# Designing a minibinder against a DUF2493 domain-containing protein from Enterobacterales

Target sequence: MRVLICAGRFYADIHSVTRVLDLYHQSIAISVVIHGGHQSLGGVIEGWARENSAHVVRYPANWSLYGKYAEIRRNLFMLEDSQPELLLAFPGGEDTADCIKLARNAGIKVIEVEI

Starting binder: MEKYKLKVGVTDNSLILRIIDENGNIVFQIIEEPYKGEKYPEAGEDYFKDGEIGVSKLLPGIVKDDEELTLEEIIKVARLVRKRFREELKELKK

This is the structural model for those sequences.
């Protein structure tokens, strides 16, 4: 199963992220982990994928080119290119809300992880 | 219709794809299998430390190096490149 992970810029609960990934992986094997390169959680997500023999795909935003629109542009391309089967959305702001909206519009299952 | 170029590089076990617009800007970037401790590239930074690979060598007869493609075509080519890379990575791990 291809899983996209989104979280707010300041969300840093690595234990919650790891626990949820473990829970879903036990139910349905995660084969690909997709993310936008979260500064705090990106390394945790990638480390989890390596420990569980899952592929990792990162979609960096180009802040120097697009400024405040960098994440919005990246999200649309990321969803089109990676075609995730599940979104695990952790607490976040506008970027996470944009991921959720785009995923639902594309018919992708969304799990909003509560605080 | 706007045209783009696909640039591909490999460093260690990571595959980096950059989609370049007509002005030379990196509009989108994909990193497959990022390795631990590597700092991520910024716009204008040279990340292809181990060298850029011509797309025509990865996909002979399918695309030319520096060919201008639509974004839809870029996505299709990039998927083929990533499929080829995942196959090569499995061989290296035997």
């Amino acid at each position: 199963m291809r899983v996209l992970i989104c979280a707010g810029r300041f969300y840093a609960d690595i234990h919650s992220v790891t626990r949820v990934l473990d829970l879903y992986h036990q139910s349905i094997a995660i084969s690909v982990v997709i993310h936008g390169g979260h500064q705090s959680l990106g390394g945790v997500i990638e480390g989890w994928a390596r420990e569980n023999s899952a592929h990792v795909v990162r979609y960096p935003a180009n802040w120097s080119l697009y400024g405040k629109y960098a994440e919005i542009r990246r999200n649309l391309f990321m969803l089109e290119d990676s075609q995730p089967e599940l979104l695990l959305a952790f607490p976040g702001g506008e970027d996470t809300a944009d991921c959720i909206k785009l995923a639902r519009n594309a018919g992708i299952k969304v799990i909003e992880v509560e605080i | 219709m706007e045209k783009y170029k696909l640039k591909v590089g490999v460093t260690d076990n990571s595959l980096i794809l950059r989609i370049i617009d007509e002005n030379g800007n990196i509009v989108f970037q994909i990193i497959e299998e990022p390795y631990k401790g590597e700092k991520y590239p910024e716009a204008g930074e040279d990340y292809f430390k181990d060298g850029e690979i011509g797309v025509s060598k990865l996909l002979p007869g399918i695309v030319k190096d520096d060919e201008e493609l639509t974004l839809e075509e870029i996505i299709k080519v990039a998927r083929l490149v990533r499929k080829r890379f995942r196959e090569e990575l499995k061989e290296l791990k035997k």

All structures and binding effects described here were computed, not measured.

## The binder's helix opposite target Asp81

The first trial mutated binder arginine 82 to phenylalanine, and the variant ranked far lower than the starting design, which remained the template. Arg82 had formed a salt bridge with target Asp81 and a hydrogen bond with target Tyr59. An uncharged ring could replace neither, and it found no stable contact.

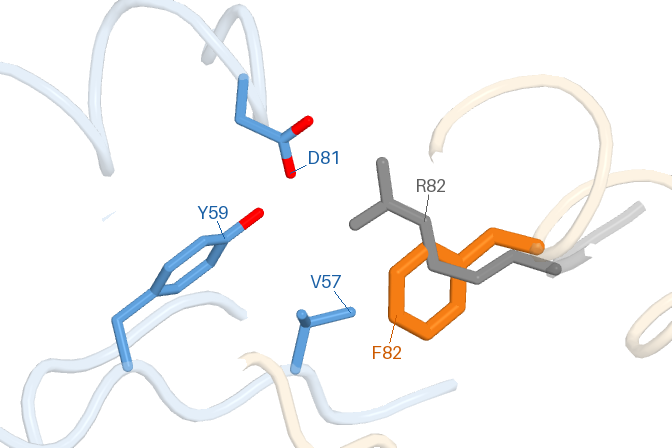
Arginine 82 to phenylalanine near target Val57, Tyr59 and Asp81, with the old side chain gray, the new one orange and target residues blue. Each close-up shows one of several predicted models, with close polar atoms joined by dashes; the text follows the consensus of the predictions, so the two can differ.

Mutating alanine 78 to serine, in the same helix, was predicted to be tolerated. Alanine had made no lasting contact and serine only grazed target Asp81, so the hydroxyl apparently added little. The template was unchanged.

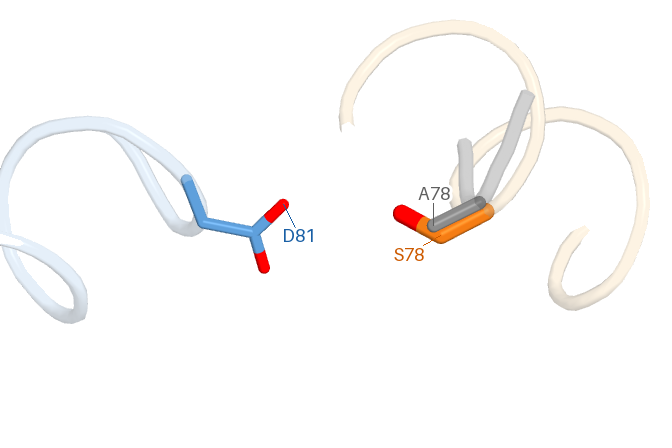
Alanine 78 to serine beside target Asp81.

## The binder's third strand and its surroundings

Trial 3 combined valine 27 to tryptophan, isoleucine 31 to threonine, glutamate 32 to leucine and lysine 36 to tyrosine. It ranked far lower. In the template, the three strand residues lay against target Tyr66, Arg58 and Pro60, and Val57, respectively. The variant could not be placed reliably on the target, leaving the cause unresolved.

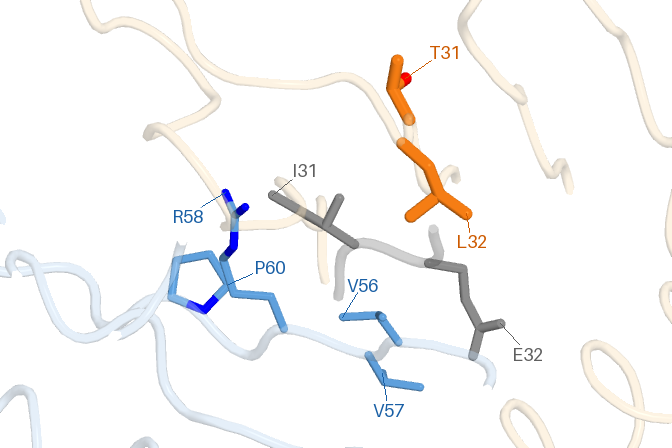
Isoleucine 31 to threonine and glutamate 32 to leucine, overlaid near target Val56, Val57, Arg58 and Pro60.

Phenylalanine 28 to tryptophan, glutamine 29 to asparagine, glutamate 32 to valine and arginine 82 to phenylalanine were together predicted to be severely damaging. No dependable complex emerged. Binder Phe28 had rested on target Arg73 and Phe77, and Gln29 on target Pro60, but the Arg82 mutation alone might have explained the decline.

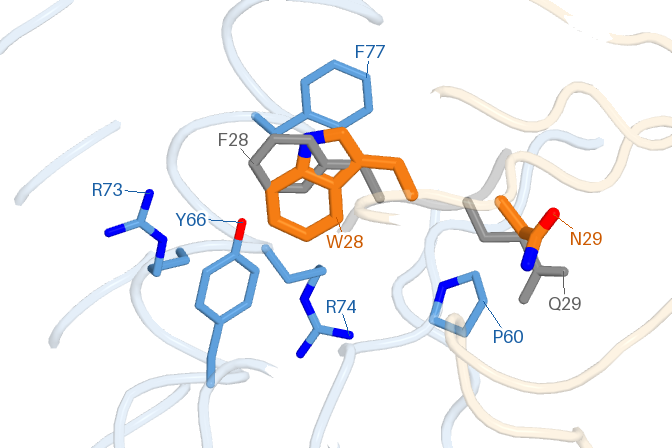
Phenylalanine 28 to tryptophan and glutamine 29 to asparagine near target Pro60, Arg73 and Phe77.

Trial 5 made phenylalanine 28 to valine, glutamate 32 to alanine, proline 34 to valine and leucine 71 to methionine, and ranked far lower. Its binding geometry was uncertain. Smaller strand residues may have covered less surface, and the binder lost a rigid proline that had touched target Glu46, Val56 and Arg58.

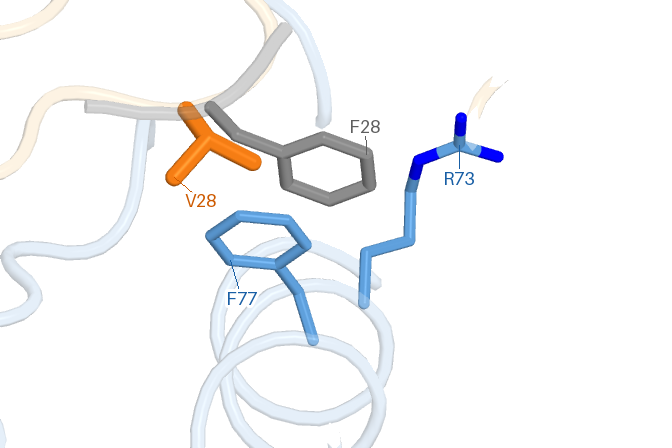
Phenylalanine 28 to valine beside target Arg73 and Phe77.

Next came tyrosine 35 to glutamate, alanine 43 to tyrosine, isoleucine 75 to valine and arginine 82 to isoleucine, a set predicted to be highly damaging. No reliable arrangement was found. The two loop residues had been peripheral, whereas binder Ile75 had contacted target Phe77 and Glu80, and Arg82 had supplied the salt bridge.

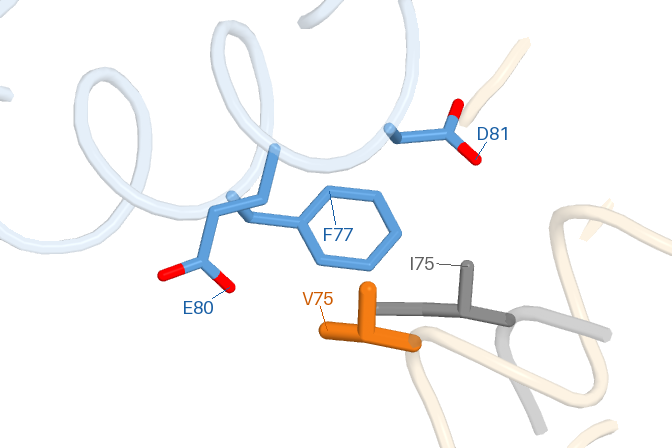
Isoleucine 75 to valine near target Phe77, Glu80 and Asp81.

## The arginines of the binder's helix

Arginine 82 to glutamate, alone, ranked lower. It replaced the salt bridge with a negative charge close to target Asp81, and binder Arg79 lost its hydrogen bond to that residue's backbone. Repulsion probably contributed, although the contacts did not explain why glutamate fared less badly than phenylalanine.

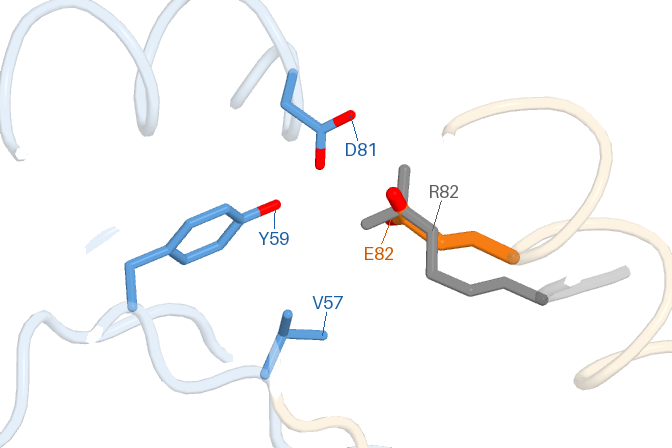
Arginine 82 to glutamate near target Val57, Tyr59 and Asp81.

With arginine 82 to isoleucine as the only mutation, the design ranked far lower and had no credible placement. Aromatic, acidic and aliphatic replacements had now all fallen short, suggesting that the site favored arginine's long reach, positive charge and hydrogen-bond donors.

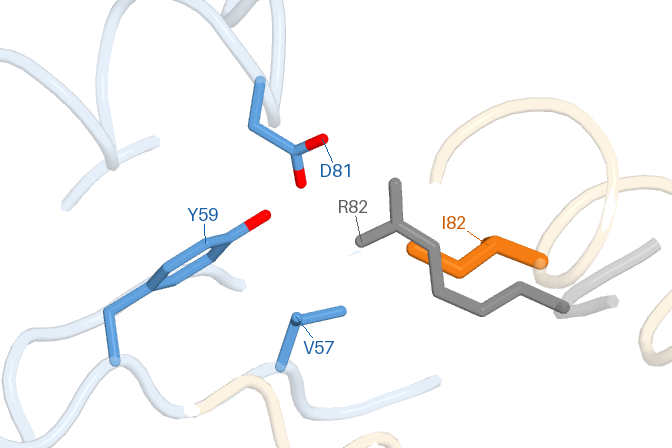
Arginine 82 to isoleucine near target Val57, Tyr59 and Asp81.

Trial 9, arginine 79 to leucine, was predicted to be damaging. Arg79 had donated hydrogen bonds to the backbone of target Glu80 and Asp81. Leucine's side chain has no donor and made no persistent contact, which likely accounted for the loss.

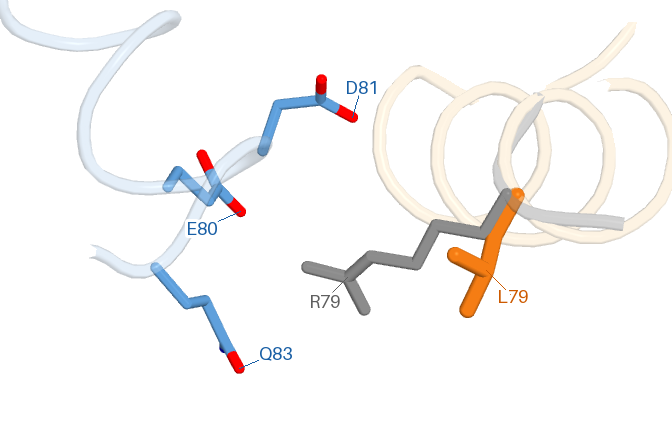
Arginine 79 to leucine near target Glu80, Asp81 and Gln83.

## Where the binder's strand, loop and helix meet the target

Trial 10 joined glutamine 29 to phenylalanine, tyrosine 35 to lysine, isoleucine 75 to leucine and arginine 82 to tyrosine. The result ranked far lower, and its position on the target was doubtful. It altered residues facing target Pro60 and Phe77, but losing the salt bridge to target Asp81 was again a plausible cause.

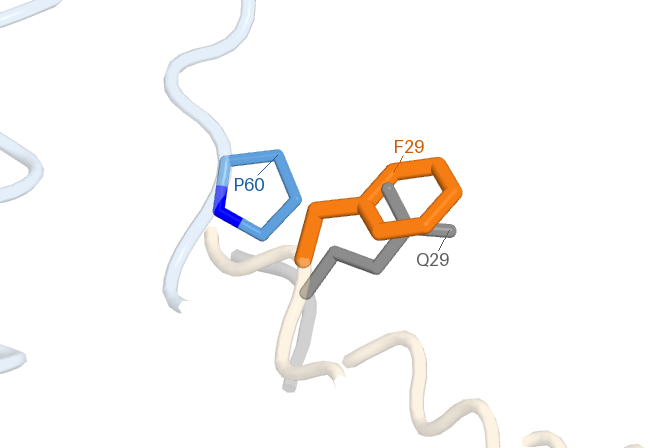
Glutamine 29 to phenylalanine, overlaid beside target Pro60.

Trial 11 joined phenylalanine 28 to histidine, tyrosine 35 to alanine, arginine 86 to tyrosine and lysine 90 to glutamate. The result ranked higher and became the template. Binder Tyr35 had only brushed target Arg50, whereas Ala35 settled against target Ser53 and Ala54 and hydrogen-bonded through its backbone to target His55. Binder His28 kept target Phe77 but not Arg73, Tyr86 retained target His55, and Glu90 stayed clear of the interface. The smaller residue at 35 may have let the loop approach, though no mutation could be credited individually.

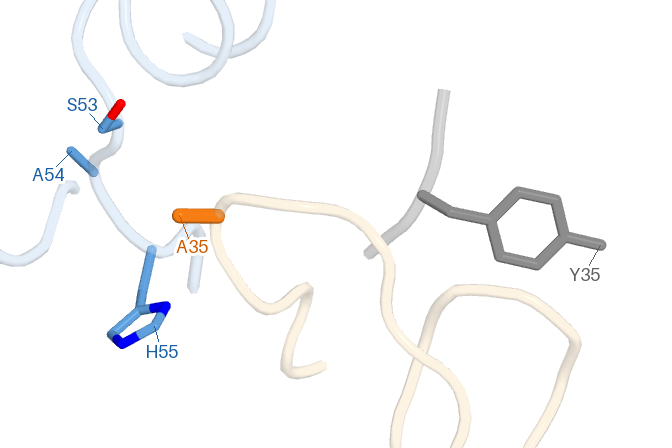
Tyrosine 35 to alanine, overlaid near target Ser53, Ala54 and His55.

On this template, glutamate 33 to glycine was predicted to be advantageous, and it was carried forward. Glu33 had formed a salt bridge with target Arg58 but also lay near the like-charged target Glu46. Glycine removed both interactions and preserved the backbone hydrogen bond to target Val56, while binder Ala35 shifted onto target Ala49 and Arg50. Relief from repulsion, or a better-seated loop, may have outweighed the lost bridge.

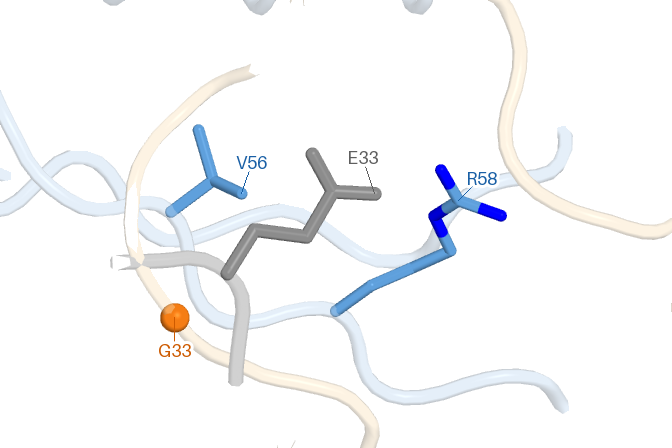
Glutamate 33 to glycine near target Val56 and Arg58.

Glutamate 32 to arginine, glycine 37 to lysine, tyrosine 47 to isoleucine and isoleucine 75 to leucine together ranked far below the new template. Binder Arg32 and Leu75 kept their predecessors' partners, but Pro34 lost target His55 and Ala35 lost target Ala49 and Arg50. Added positive charge near the target's arginines might have displaced the loop.

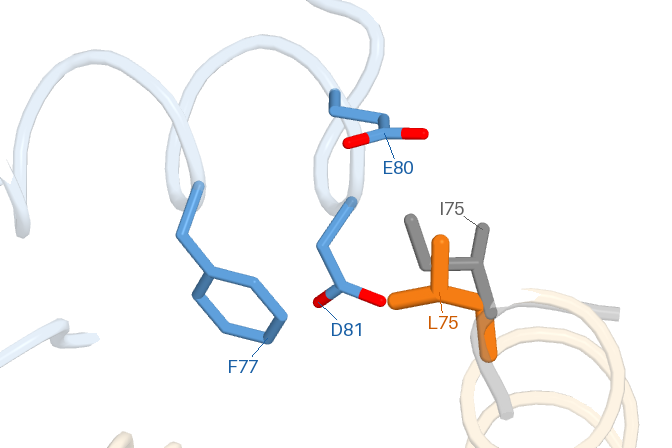
Isoleucine 75 to leucine near target Phe77, Glu80 and Asp81.

Trial 14 comprised isoleucine 31 to valine, proline 34 to glutamate, glutamate 38 to lysine and arginine 82 to leucine. Its predicted effect was very damaging, and no trustworthy complex resulted. Binder Ile31 had touched target Pro60, and Pro34 target His55, but the removal of Arg82 again obscured what the other mutations did.

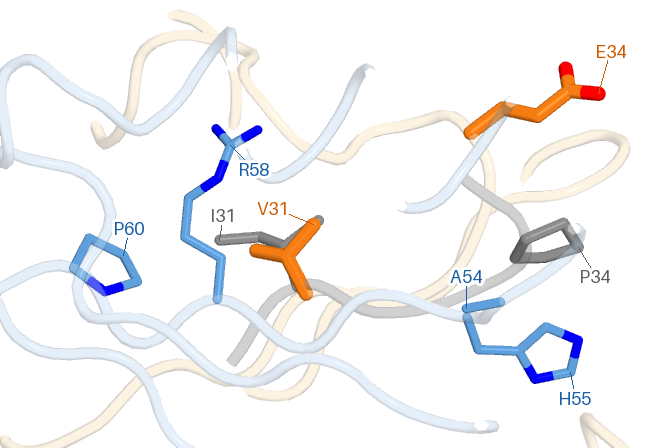
Isoleucine 31 to valine and proline 34 to glutamate, overlaid near target His55, Arg58 and Pro60.

## The binder's loop along target Glu46, Arg50 and Arg58

Glycine 33 to valine, lysine 39 to leucine, tyrosine 40 to phenylalanine and alanine 78 to glycine ranked about level with the template, which was retained. Binder Val33 kept the backbone bond to target Val56 and added side-chain packing there. Phe40 gave up the contacts Tyr40 had made with target Glu46 and Arg58. Gains and losses may have cancelled, and glycine appeared not to be essential at 33.

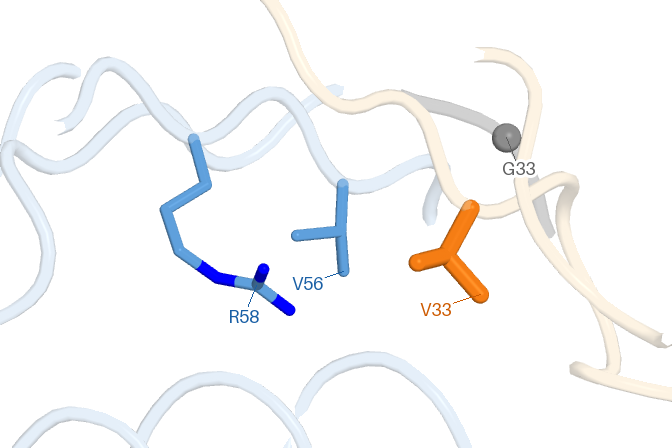
Glycine 33 to valine near target Val56 and Arg58.

Isoleucine 30 to leucine, proline 34 to glutamine, lysine 36 to arginine and glycine 37 to aspartate produced a design that ranked far lower. Binder Leu30 still met target Tyr59 and Phe77, and Asp37 gained a salt bridge with target Arg50. However, Gln34 left target His55, and binder Pro41 lost its backbone hydrogen bond to target Arg58. Replacing both a proline and a glycine may have disturbed the loop's shape.

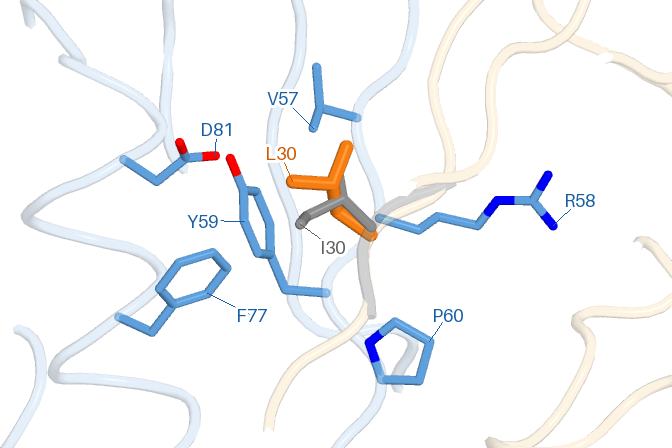
Isoleucine 30 to leucine near target Tyr59 and Phe77.

Alanine 35 to valine, glutamate 38 to glutamine, lysine 39 to glutamate and tyrosine 40 to tryptophan were predicted to be damaging as a group. Binder Trp40 spread onto target His35, Gly37 and Gly42. Yet Val35 moved from target Ala49 and Arg50 to Arg58, and backbone hydrogen bonds from binder positions 35, 40 and 41 disappeared. The broader packing apparently did not compensate.

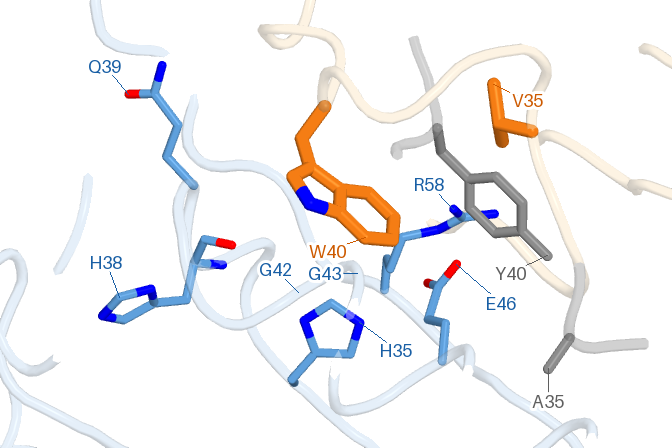
Tyrosine 40 to tryptophan and alanine 35 to valine, overlaid near target His35, Gly42, Glu46 and Arg58.

## What this target wants from a binder

The best design came from trial 12 and ranked far higher than the start, with a confidently predicted interface. It carried His28, Gly33, Ala35, Tyr86 and Glu90.

Final binder: MEKYKLKVGVTDNSLILRIIDENGNIVHQIIEGPAKGEKYPEAGEDYFKDGEIGVSKLLPGIVKDDEELTLEEIIKVARLVRKRFYEELEELKK

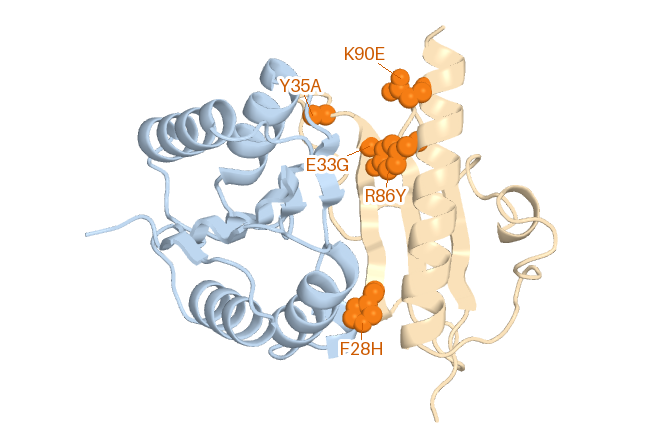
The final complex, with the target pale blue, the binder pale orange and side chains differing from the start as orange spheres.

The predictions favored a binder strand paired with the target's, through backbone hydrogen bonds from positions 31 and 33 to target Arg58 and Val56. An uncharged residue suited position 33, near target Glu46. Binder Ile19, His28, Ile30, Leu71 and Ile75 formed a largely hydrophobic cover over target Phe77, although their individual contributions were not isolated.

The clearest preferences lay in the helix: arginine at 82 for target Asp81 and Tyr59, and a hydrogen-bond donor such as arginine at 79, which finally engaged target Gln83. Hydrophobic replacements at either position, and an acid at 82, were disfavored.

Evidence from combined mutations more tentatively favored proline at 34, a small residue at 35 and glycine at 37. The predictions argued against adding loop bulk or charge at the expense of backbone hydrogen bonds, even when it brought new contacts.